The starting design is an antibody Fv set against a carrier domain-containing protein from Novosphingobium sp.

Target sequence: MPMSVDDAMAMFRDLLSELGREETAGRLSADTTVKELDLDSLEILEFLMLVDDRAGVEIEAEESGFDTSVGVLAELISQRSS

Starting design: VH: EVQLVQSGAEVKKPGASVKVSCKASGYTFTLDFIYWVRQAPGQGLEWIGEISLSGSSSNFNEKFKSRATLTVDTSTSTAYLELSSLRSEDTAVYYCARLVQGGYWGQGTLVTVSS VL: DIQMTQSPSSLSASVGDRVTITCKASQNIYSRLAWFQQKPGKAPKGLIYSASYLWSGVPSRFSGSGSGTDFTLTISSLQPEDFATYYCQQYSSTPHTFGQGTKVEIK

Numbering runs sequentially along each chain. H: and L: mark the antibody's heavy and light chains, and unprefixed residues belong to the target. All structures and binding changes here are computed, not measured.

CDR-H3 and the light chain lie along the target helix carrying Ser41, Leu42, Leu45, Glu46 and Met49. CDR-H1 reaches the loop around Phe66, while L:His96 hydrogen bonds to Asp40. Each new design edits the incumbent, the best so far.

## Design 1: H:52, H:99 and L:50

Problem: H:Ser52 touches Phe66, H:Leu99 touches Leu42, and L:Ser50 touches Glu46. What follows from changing H:serine 52 to tyrosine, H:leucine 99 to valine and L:serine 50 to glycine?

Solution: The design ranks worse. H:Tyr52 adds a hydrogen bond to the Leu39 backbone, H:Val99 still meets Leu42, and L:Gly50 only grazes Glu46. H:Phe33 loses Phe66, perhaps crowded out by the tyrosine.

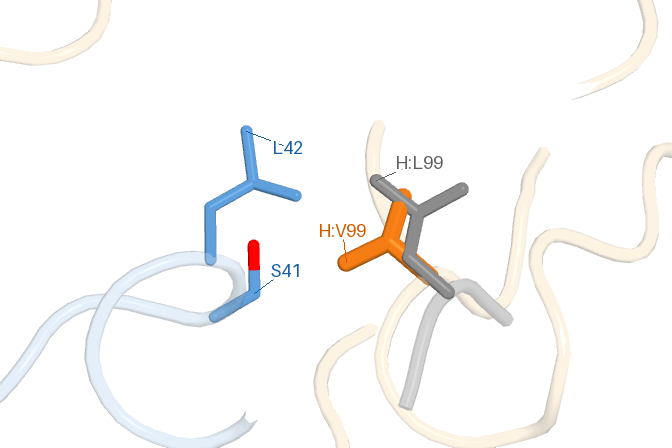
H:leucine 99 to valine beside Ser41 and Leu42, with the old side chain gray, the new one orange and target residues blue. Each close-up shows one of several predicted models, with close polar atoms joined by dashes; some don't hold up in repeat predictions, and the text doesn't count them.

## Design 2: H:56, L:32 and L:91

Problem: H:Ser56 brushes Lys35 and Phe66, L:Arg32 bonds to the Leu19 backbone, and L:Tyr91 rests on Leu42 while hydrogen bonding to Glu46. How do H:serine 56 to arginine, L:arginine 32 to serine and L:tyrosine 91 to arginine fare?

Solution: Predicted affinity is far lower, and the antibody cannot be placed reliably. Losing a tyrosine that serves both a greasy and an acidic neighbour is one plausible cause.

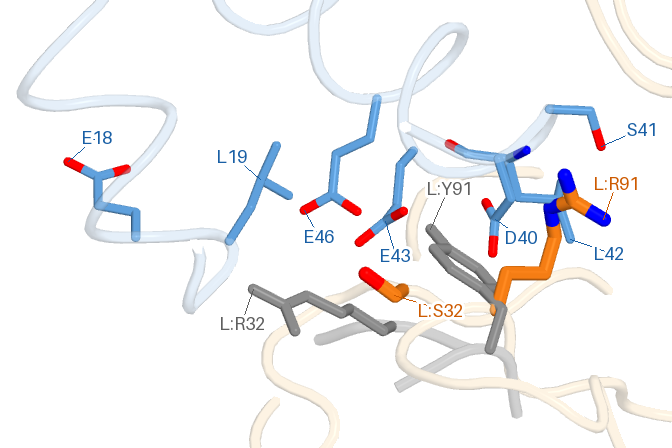
L:arginine 32 to serine and L:tyrosine 91 to arginine, overlaid on the earlier pose near Leu19, Leu42 and Glu46.

## Design 3: H:100, L:53 and L:91

Problem: H:Val100 sits against Ser41, Ile44 and Leu45, L:Tyr53 against Met49, and L:Tyr91 against Leu42 and Glu46. What about H:valine 100 to leucine, L:tyrosine 53 to serine and L:tyrosine 91 to aspartate?

Solution: This scores far below the incumbent, with no dependable binding geometry. Two rings leave the helix, and the aspartate may repel Glu46.

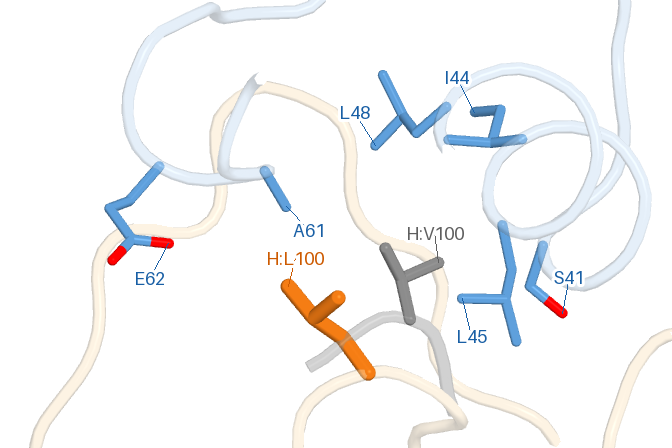
H:valine 100 to leucine, overlaid on the earlier pose near Ser41, Ile44 and Leu45.

## Design 4: H:33, L:50 and L:94

Problem: H:Phe33 touches Asp40, Ser41, Ile44 and Phe66, L:Ser50 touches Glu46, and L:Thr94 has no lasting partner. What comes of H:phenylalanine 33 to arginine, L:serine 50 to glycine and L:threonine 94 to arginine?

Solution: The modelled interface improves, and all three edits carry forward. L:Arg94 forms salt bridges with Asp38 and Asp40 and bonds to the Asp38 backbone, despite Arg21 nearby. H:Arg33 keeps the old contacts except Ser41, L:Gly50 skims Glu46, and H:Asn59 gains a bond to Asp40. Positive charge probably suits this acidic loop, though no edit is isolated.

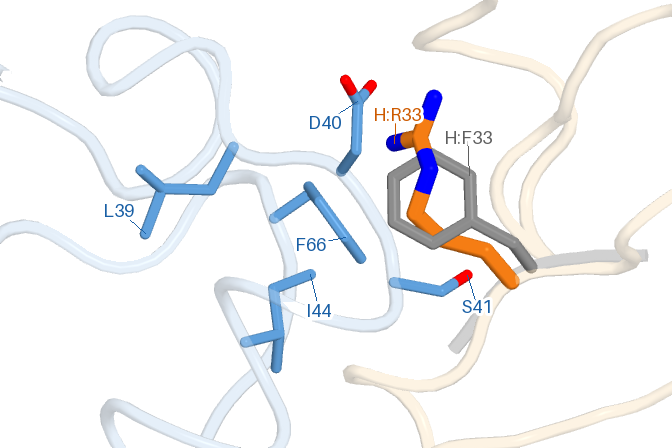
H:phenylalanine 33 to arginine among Asp40, Ile44 and Phe66.

## Design 5: H:28, H:32 and L:94

Problem: H:Thr28 grazes Ala61, H:Asp32 grazes Phe66, and L:Arg94 pairs with Asp38 and Asp40. Where do H:threonine 28 to tryptophan, H:aspartate 32 to glutamate and L:arginine 94 to asparagine lead?

Solution: The result is far inferior by the score. H:Trp28 and L:Asn94 find no stable partners, and H:Glu32 just reaches Ile44. The missing salt bridges are a likely cost, since asparagine is short and neutral.

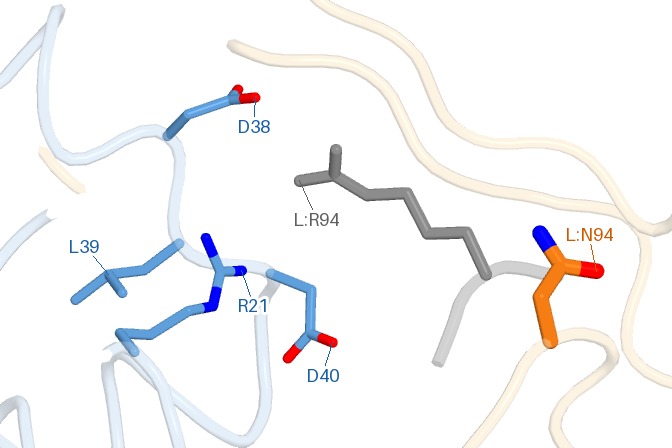
L:arginine 94 to asparagine near Arg21, Asp38 and Asp40.

## Design 6: H:31, H:56 and H:100

Problem: H:Leu31 nestles among Val34, Ser64, Gly65 and Phe66, H:Ser56 brushes Lys35 and Phe66, and H:Val100 meets Ser41 and Ile44. What happens with H:leucine 31 to glycine, H:serine 56 to arginine and H:valine 100 to proline?

Solution: It ranks far worse, and its placement is uncertain. Glycine and proline may distort their loops, and arginine could repel Lys35.

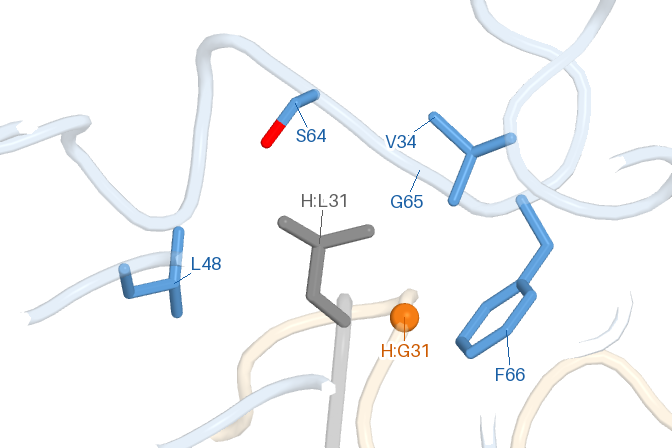
H:leucine 31 to glycine, overlaid on the earlier pose near Val34, Gly65 and Phe66.

## Design 7: H:29, H:33 and L:96

Problem: H:Phe29 contacts Leu48 and Ala61, H:Arg33 contacts Asp40, Ile44 and Phe66, and L:His96 bonds to Asp40. What is the effect of H:phenylalanine 29 to glutamine, H:arginine 33 to tryptophan and L:histidine 96 to aspartate?

Solution: The modelled interface deteriorates sharply. H:Gln29 makes only glancing contact, while H:Trp33 meets Asp40, Ser41 and Phe66. L:Asp96 puts negative charge beside Asp40, and repulsion may explain why H:Asn59 and L:Arg94 also lose their links to that aspartate.

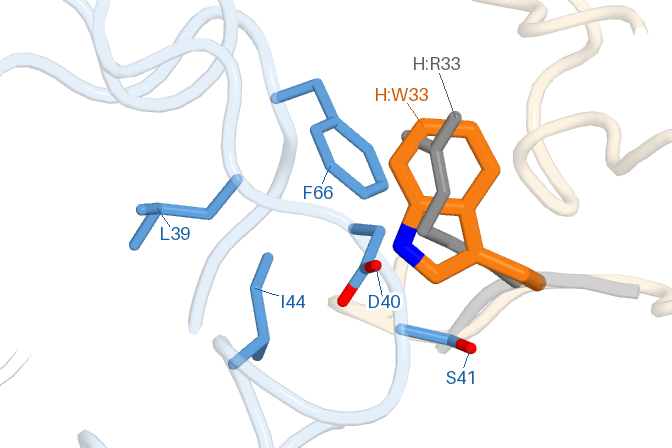
H:arginine 33 to tryptophan beside Asp40, Ser41 and Phe66.

## Design 8: H:99

Problem: H:Leu99 lies against Ser41 and Leu42. How does H:leucine 99 to tyrosine compare?

Solution: Predicted affinity is much lower, and no trustworthy arrangement emerges. This lone edit suggests there is too little room for a ring here.

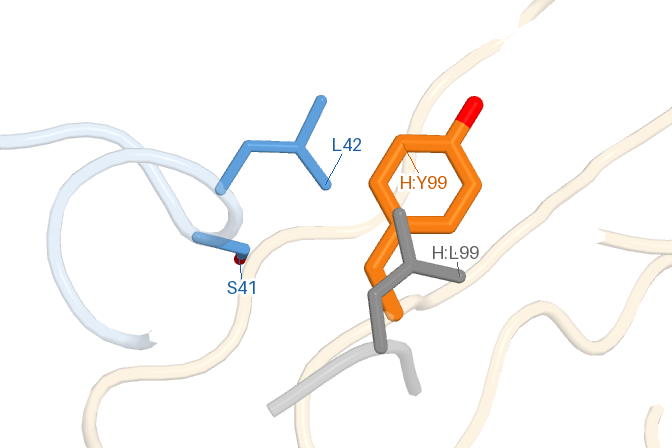
H:leucine 99 to tyrosine next to Ser41 and Leu42.

## Design 9: H:50

Problem: H:Glu50 sits near the like-charged Asp40 and hydrogen bonds to Ser41's side chain and backbone. What does H:glutamate 50 to leucine do?

Solution: It scores far below the incumbent, without a reliable fit. Leucine cannot accept hydrogen bonds, and those to Ser41 apparently matter more than the repulsion from Asp40.

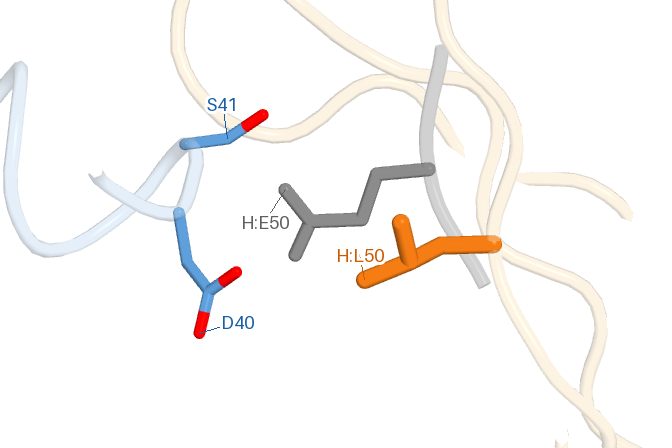
H:glutamate 50 to leucine near Asp40 and Ser41.

## Design 10: L:32

Problem: L:Arg32 now bonds to the Glu18 backbone, touches Leu19 and forms a salt bridge with Glu46. How does L:arginine 32 to serine fare alone?

Solution: It is superior by the score and becomes the incumbent. L:Ser32 only brushes Leu19 and Glu46, but L:Tyr30 settles onto Leu19 and Gly20, and H:Arg33 bonds to the Leu39 backbone. Removing bulk may let the neighbours fit more closely. Design 2 included this edit, so its drop probably came from the others.

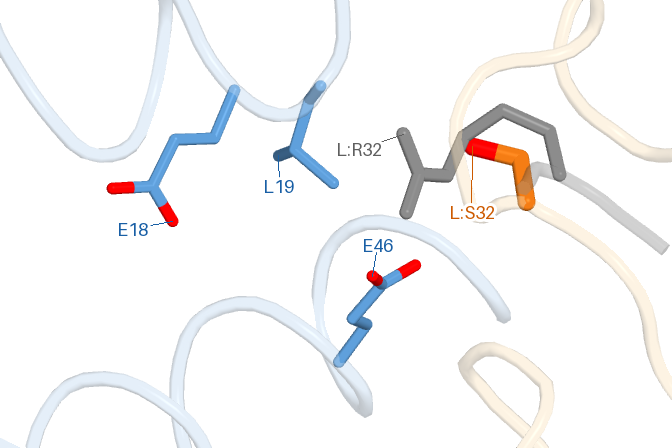
L:arginine 32 to serine beside Glu18, Leu19 and Glu46.

## Design 11: H:56, L:32 and L:50

Problem: H:Ser56 has a backbone hydrogen bond with Lys35, while L:Ser32 and L:Gly50 both skim Glu46. What results from H:serine 56 to tyrosine, L:serine 32 to methionine and L:glycine 50 to phenylalanine?

Solution: The design ranks far worse, and the model cannot settle its position. Every edit adds bulk, so crowding is plausible: light contact need not mean spare room.

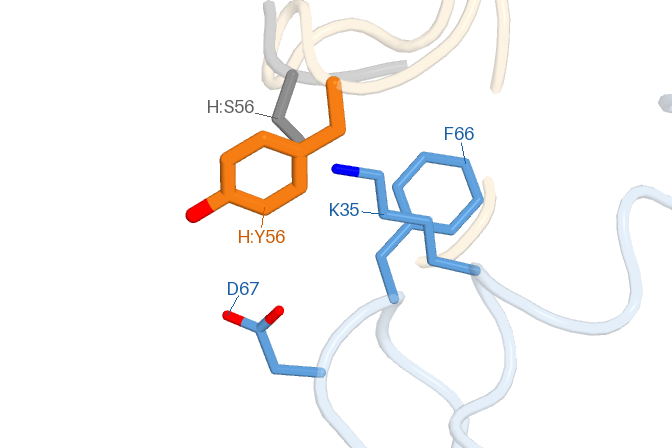
H:serine 56 to tyrosine near Lys35, Phe66 and Asp67.

## Design 12: H:59, H:99 and L:53

Problem: H:Asn59 bonds to Asp40, H:Leu99 touches Leu42, and L:Tyr53 covers Met49 and Leu50 while bonding to Asp53. What about H:asparagine 59 to glycine, H:leucine 99 to threonine and L:tyrosine 53 to arginine?

Solution: Predicted affinity falls a long way. H:Gly59 loses Asp40, H:Thr99 meets Ser41 and Leu42, and L:Arg53 gives up Leu50 while forming a salt bridge with Asp53. H:Arg33 also pairs with Asp40 but leaves Leu39 and Phe66. The new charge pairs seem unable to repay the lost packing and hydrogen bonds.

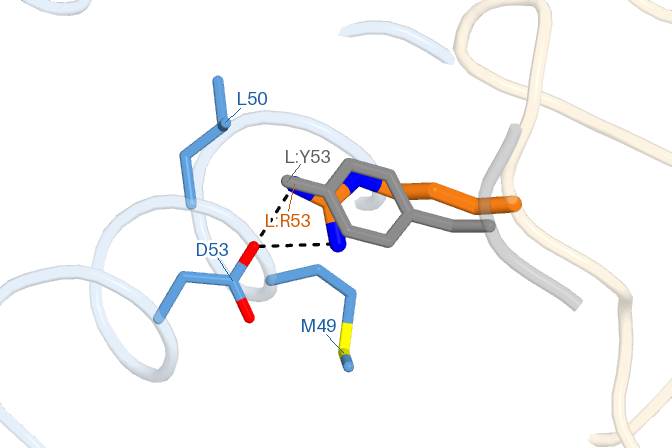
L:tyrosine 53 to arginine beside Met49, Leu50 and Asp53.

## Design 13: L:49, L:53 and L:91

Problem: Framework residue L:Tyr49 lies over Leu45, Glu46 and Met49, flanked by L:Tyr53 at Met49 and L:Tyr91 at Leu42. How do L:tyrosine 49 to threonine, L:tyrosine 53 to tryptophan and L:tyrosine 91 to proline compare?

Solution: They are far inferior by the score, leaving the docking in doubt. Replacing the whole row of tyrosines probably spoils the surface that matches the helix.

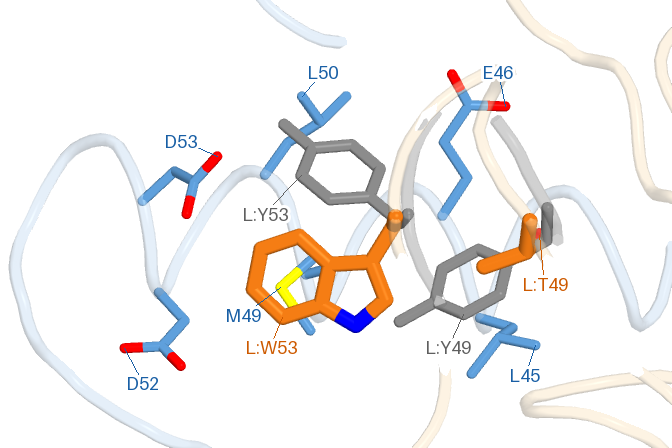
L:tyrosine 53 to tryptophan and L:tyrosine 49 to threonine, overlaid on the earlier pose near Leu45, Met49 and Asp53.

## Design 14: H:31, L:91 and L:94

Problem: H:Leu31 contacts Val34 and the Phe66 loop, L:Tyr91 meets Leu42, Glu43 and Glu46, and L:Arg94 holds Asp38 and Asp40. What follows from H:leucine 31 to asparagine, L:tyrosine 91 to glycine and L:arginine 94 to proline?

Solution: This scores well below the incumbent, with no credible placement. Giving up the ring and the salt bridges together may be too costly.

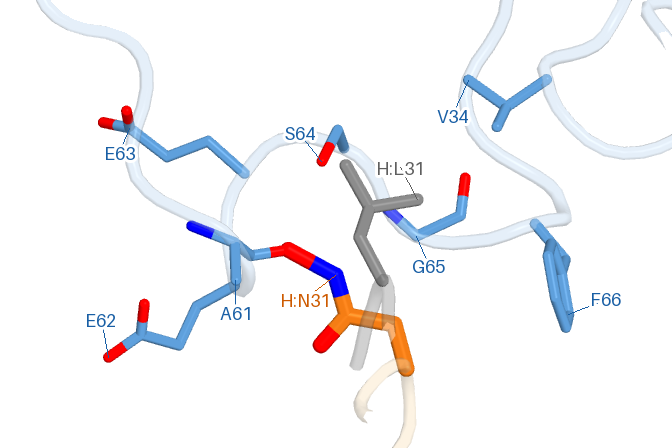
H:leucine 31 to asparagine near Val34, Ala61 and Phe66.

## Design 15: H:31, H:33 and H:100

Problem: H:Leu31 touches Val34, Ala61 and the Phe66 loop, H:Arg33 meets Phe66 and the Leu39 backbone, and H:Val100 meets Ser41, Ile44 and Leu45. What comes of H:leucine 31 to serine, H:arginine 33 to tyrosine and H:valine 100 to leucine?

Solution: Predicted affinity is higher, and all three edits are kept. H:Ser31 hydrogen bonds to the Phe66 backbone, H:Tyr33 rests against Ser41 and Phe66, and H:Leu100 keeps the valine's partners. H:Tyr35 also reaches Leu42, and L:Ser32 bonds to Glu46. A small polar residue beside a ring may suit the Phe66 loop, but the credit cannot be divided.

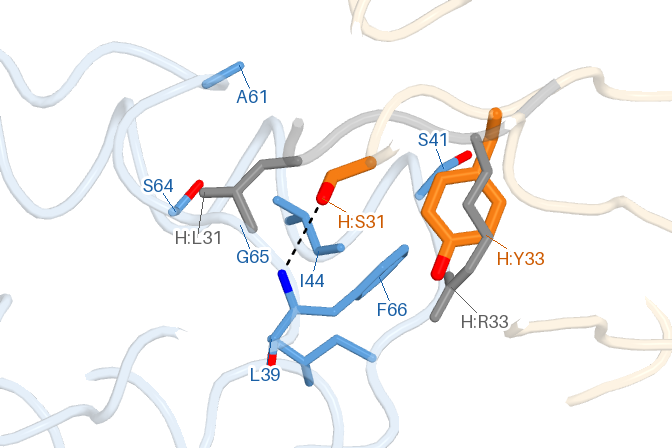
H:leucine 31 to serine and H:arginine 33 to tyrosine around Ser41, Gly65 and Phe66.

## Design 16: L:31

Problem: L:Ser31 hydrogen bonds to Glu46. What does L:serine 31 to histidine do?

Solution: The score is essentially unchanged, so the incumbent stays. L:His31 merely brushes Glu46. The lost bond may be dispensable because Glu46 has other partners.

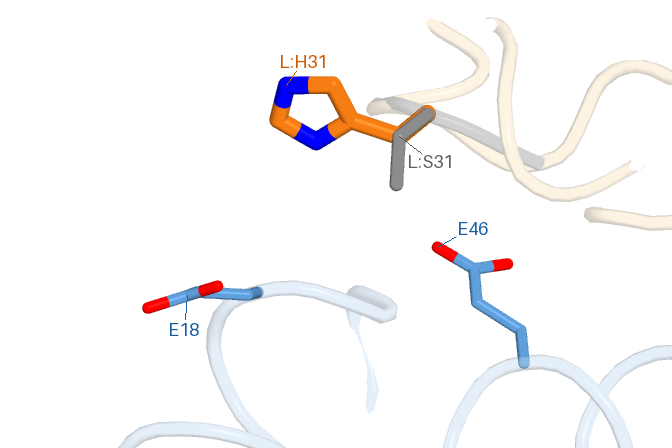
L:serine 31 to histidine near Glu18 and Glu46.

## Design 17: H:31, H:50 and L:94

Problem: H:Ser31 bonds to the Phe66 backbone, H:Glu50 to Ser41, and L:Arg94 to Asp38 and Asp40. Where do H:serine 31 to histidine, H:glutamate 50 to serine and L:arginine 94 to asparagine lead?

Solution: The modelled interface deteriorates badly. H:His31 touches Ile44 and Phe66 without the backbone bond, while H:Ser50 and L:Asn94 disengage. New bonds from H:Asp32 to Ser41 and H:Tyr35 to Asp40 apparently cannot compensate.

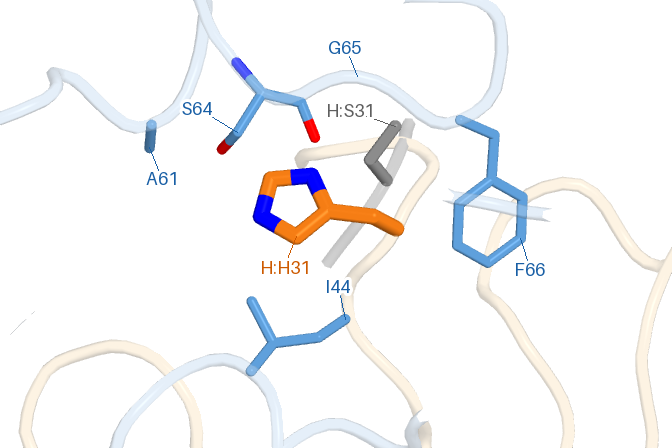
H:serine 31 to histidine beside Ile44 and Phe66.

## Design 18: L:49

Problem: L:Tyr49 covers Leu45, Glu46 and Met49. How does L:tyrosine 49 to tryptophan fare?

Solution: It ranks far worse. L:Trp49 keeps the same partners, but H:Tyr35 loses Leu42, H:Leu100 loses Ile44, and L:Tyr53 loses Leu50. The larger ring may wedge the helix away from them.

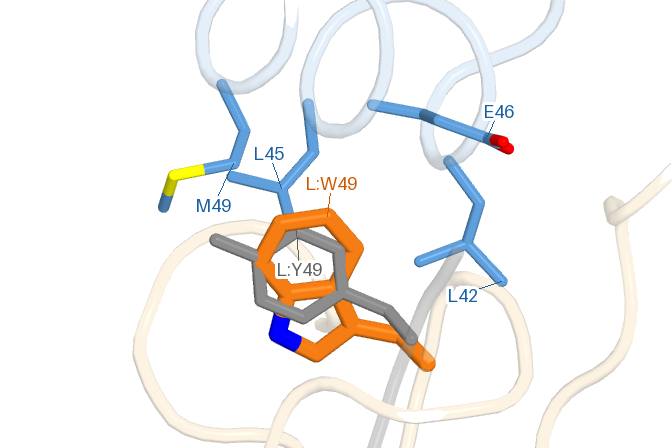
L:tyrosine 49 to tryptophan against Leu45, Glu46 and Met49.

## What the target wants

Design 15 is the overall best, ranking far better than the start with a confidently predicted interface. Its accumulated edits leave H:Ser31, H:Tyr33, H:Leu100, L:Ser32, L:Gly50 and L:Arg94.

Final design: VH: EVQLVQSGAEVKKPGASVKVSCKASGYTFTSDYIYWVRQAPGQGLEWIGEISLSGSSSNFNEKFKSRATLTVDTSTSTAYLELSSLRSEDTAVYYCARLLQGGYWGQGTLVTVSS VL: DIQMTQSPSSLSASVGDRVTITCKASQNIYSSLAWFQQKPGKAPKGLIYGASYLWSGVPSRFSGSGSGTDFTLTISSLQPEDFATYYCQQYSSRPHTFGQGTKVEIK

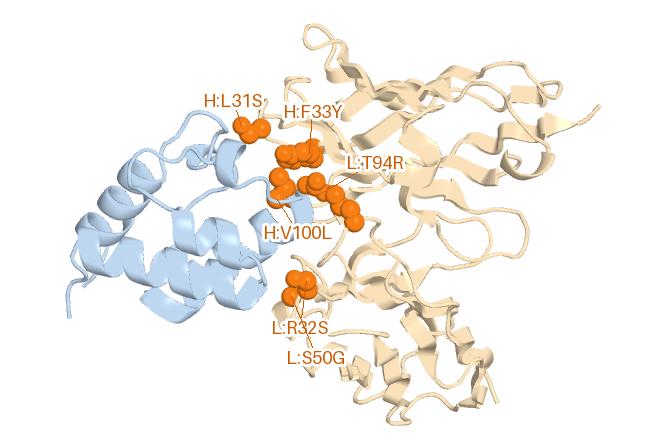
The final complex, with the target pale blue, the binder pale orange and side chains that differ from the start as orange spheres.

Around Asp38, Asp40 and Ser41, the predictions favor a polar network: arginine at L:94, hydrogen bonding groups at H:59 and L:96, and glutamate at H:50 despite its charge.

Along the helix from Leu42 to Asp53, they favor leucines at H:99 and H:100 and tyrosines at L:49, L:53 and L:91, with small residues at L:32 and L:50. At Phe66, they favor serine at H:31 together with tyrosine at H:33.

The clearest things to avoid, each tested alone, are a ring at H:99, a larger ring at L:49 and a hydrophobic residue at H:50. Combined edits also caution against an acid at L:96, bulk at H:56, and replacing L:Tyr91 or L:Arg94. In these models, a salt bridge appears worthwhile only when the surrounding fit survives.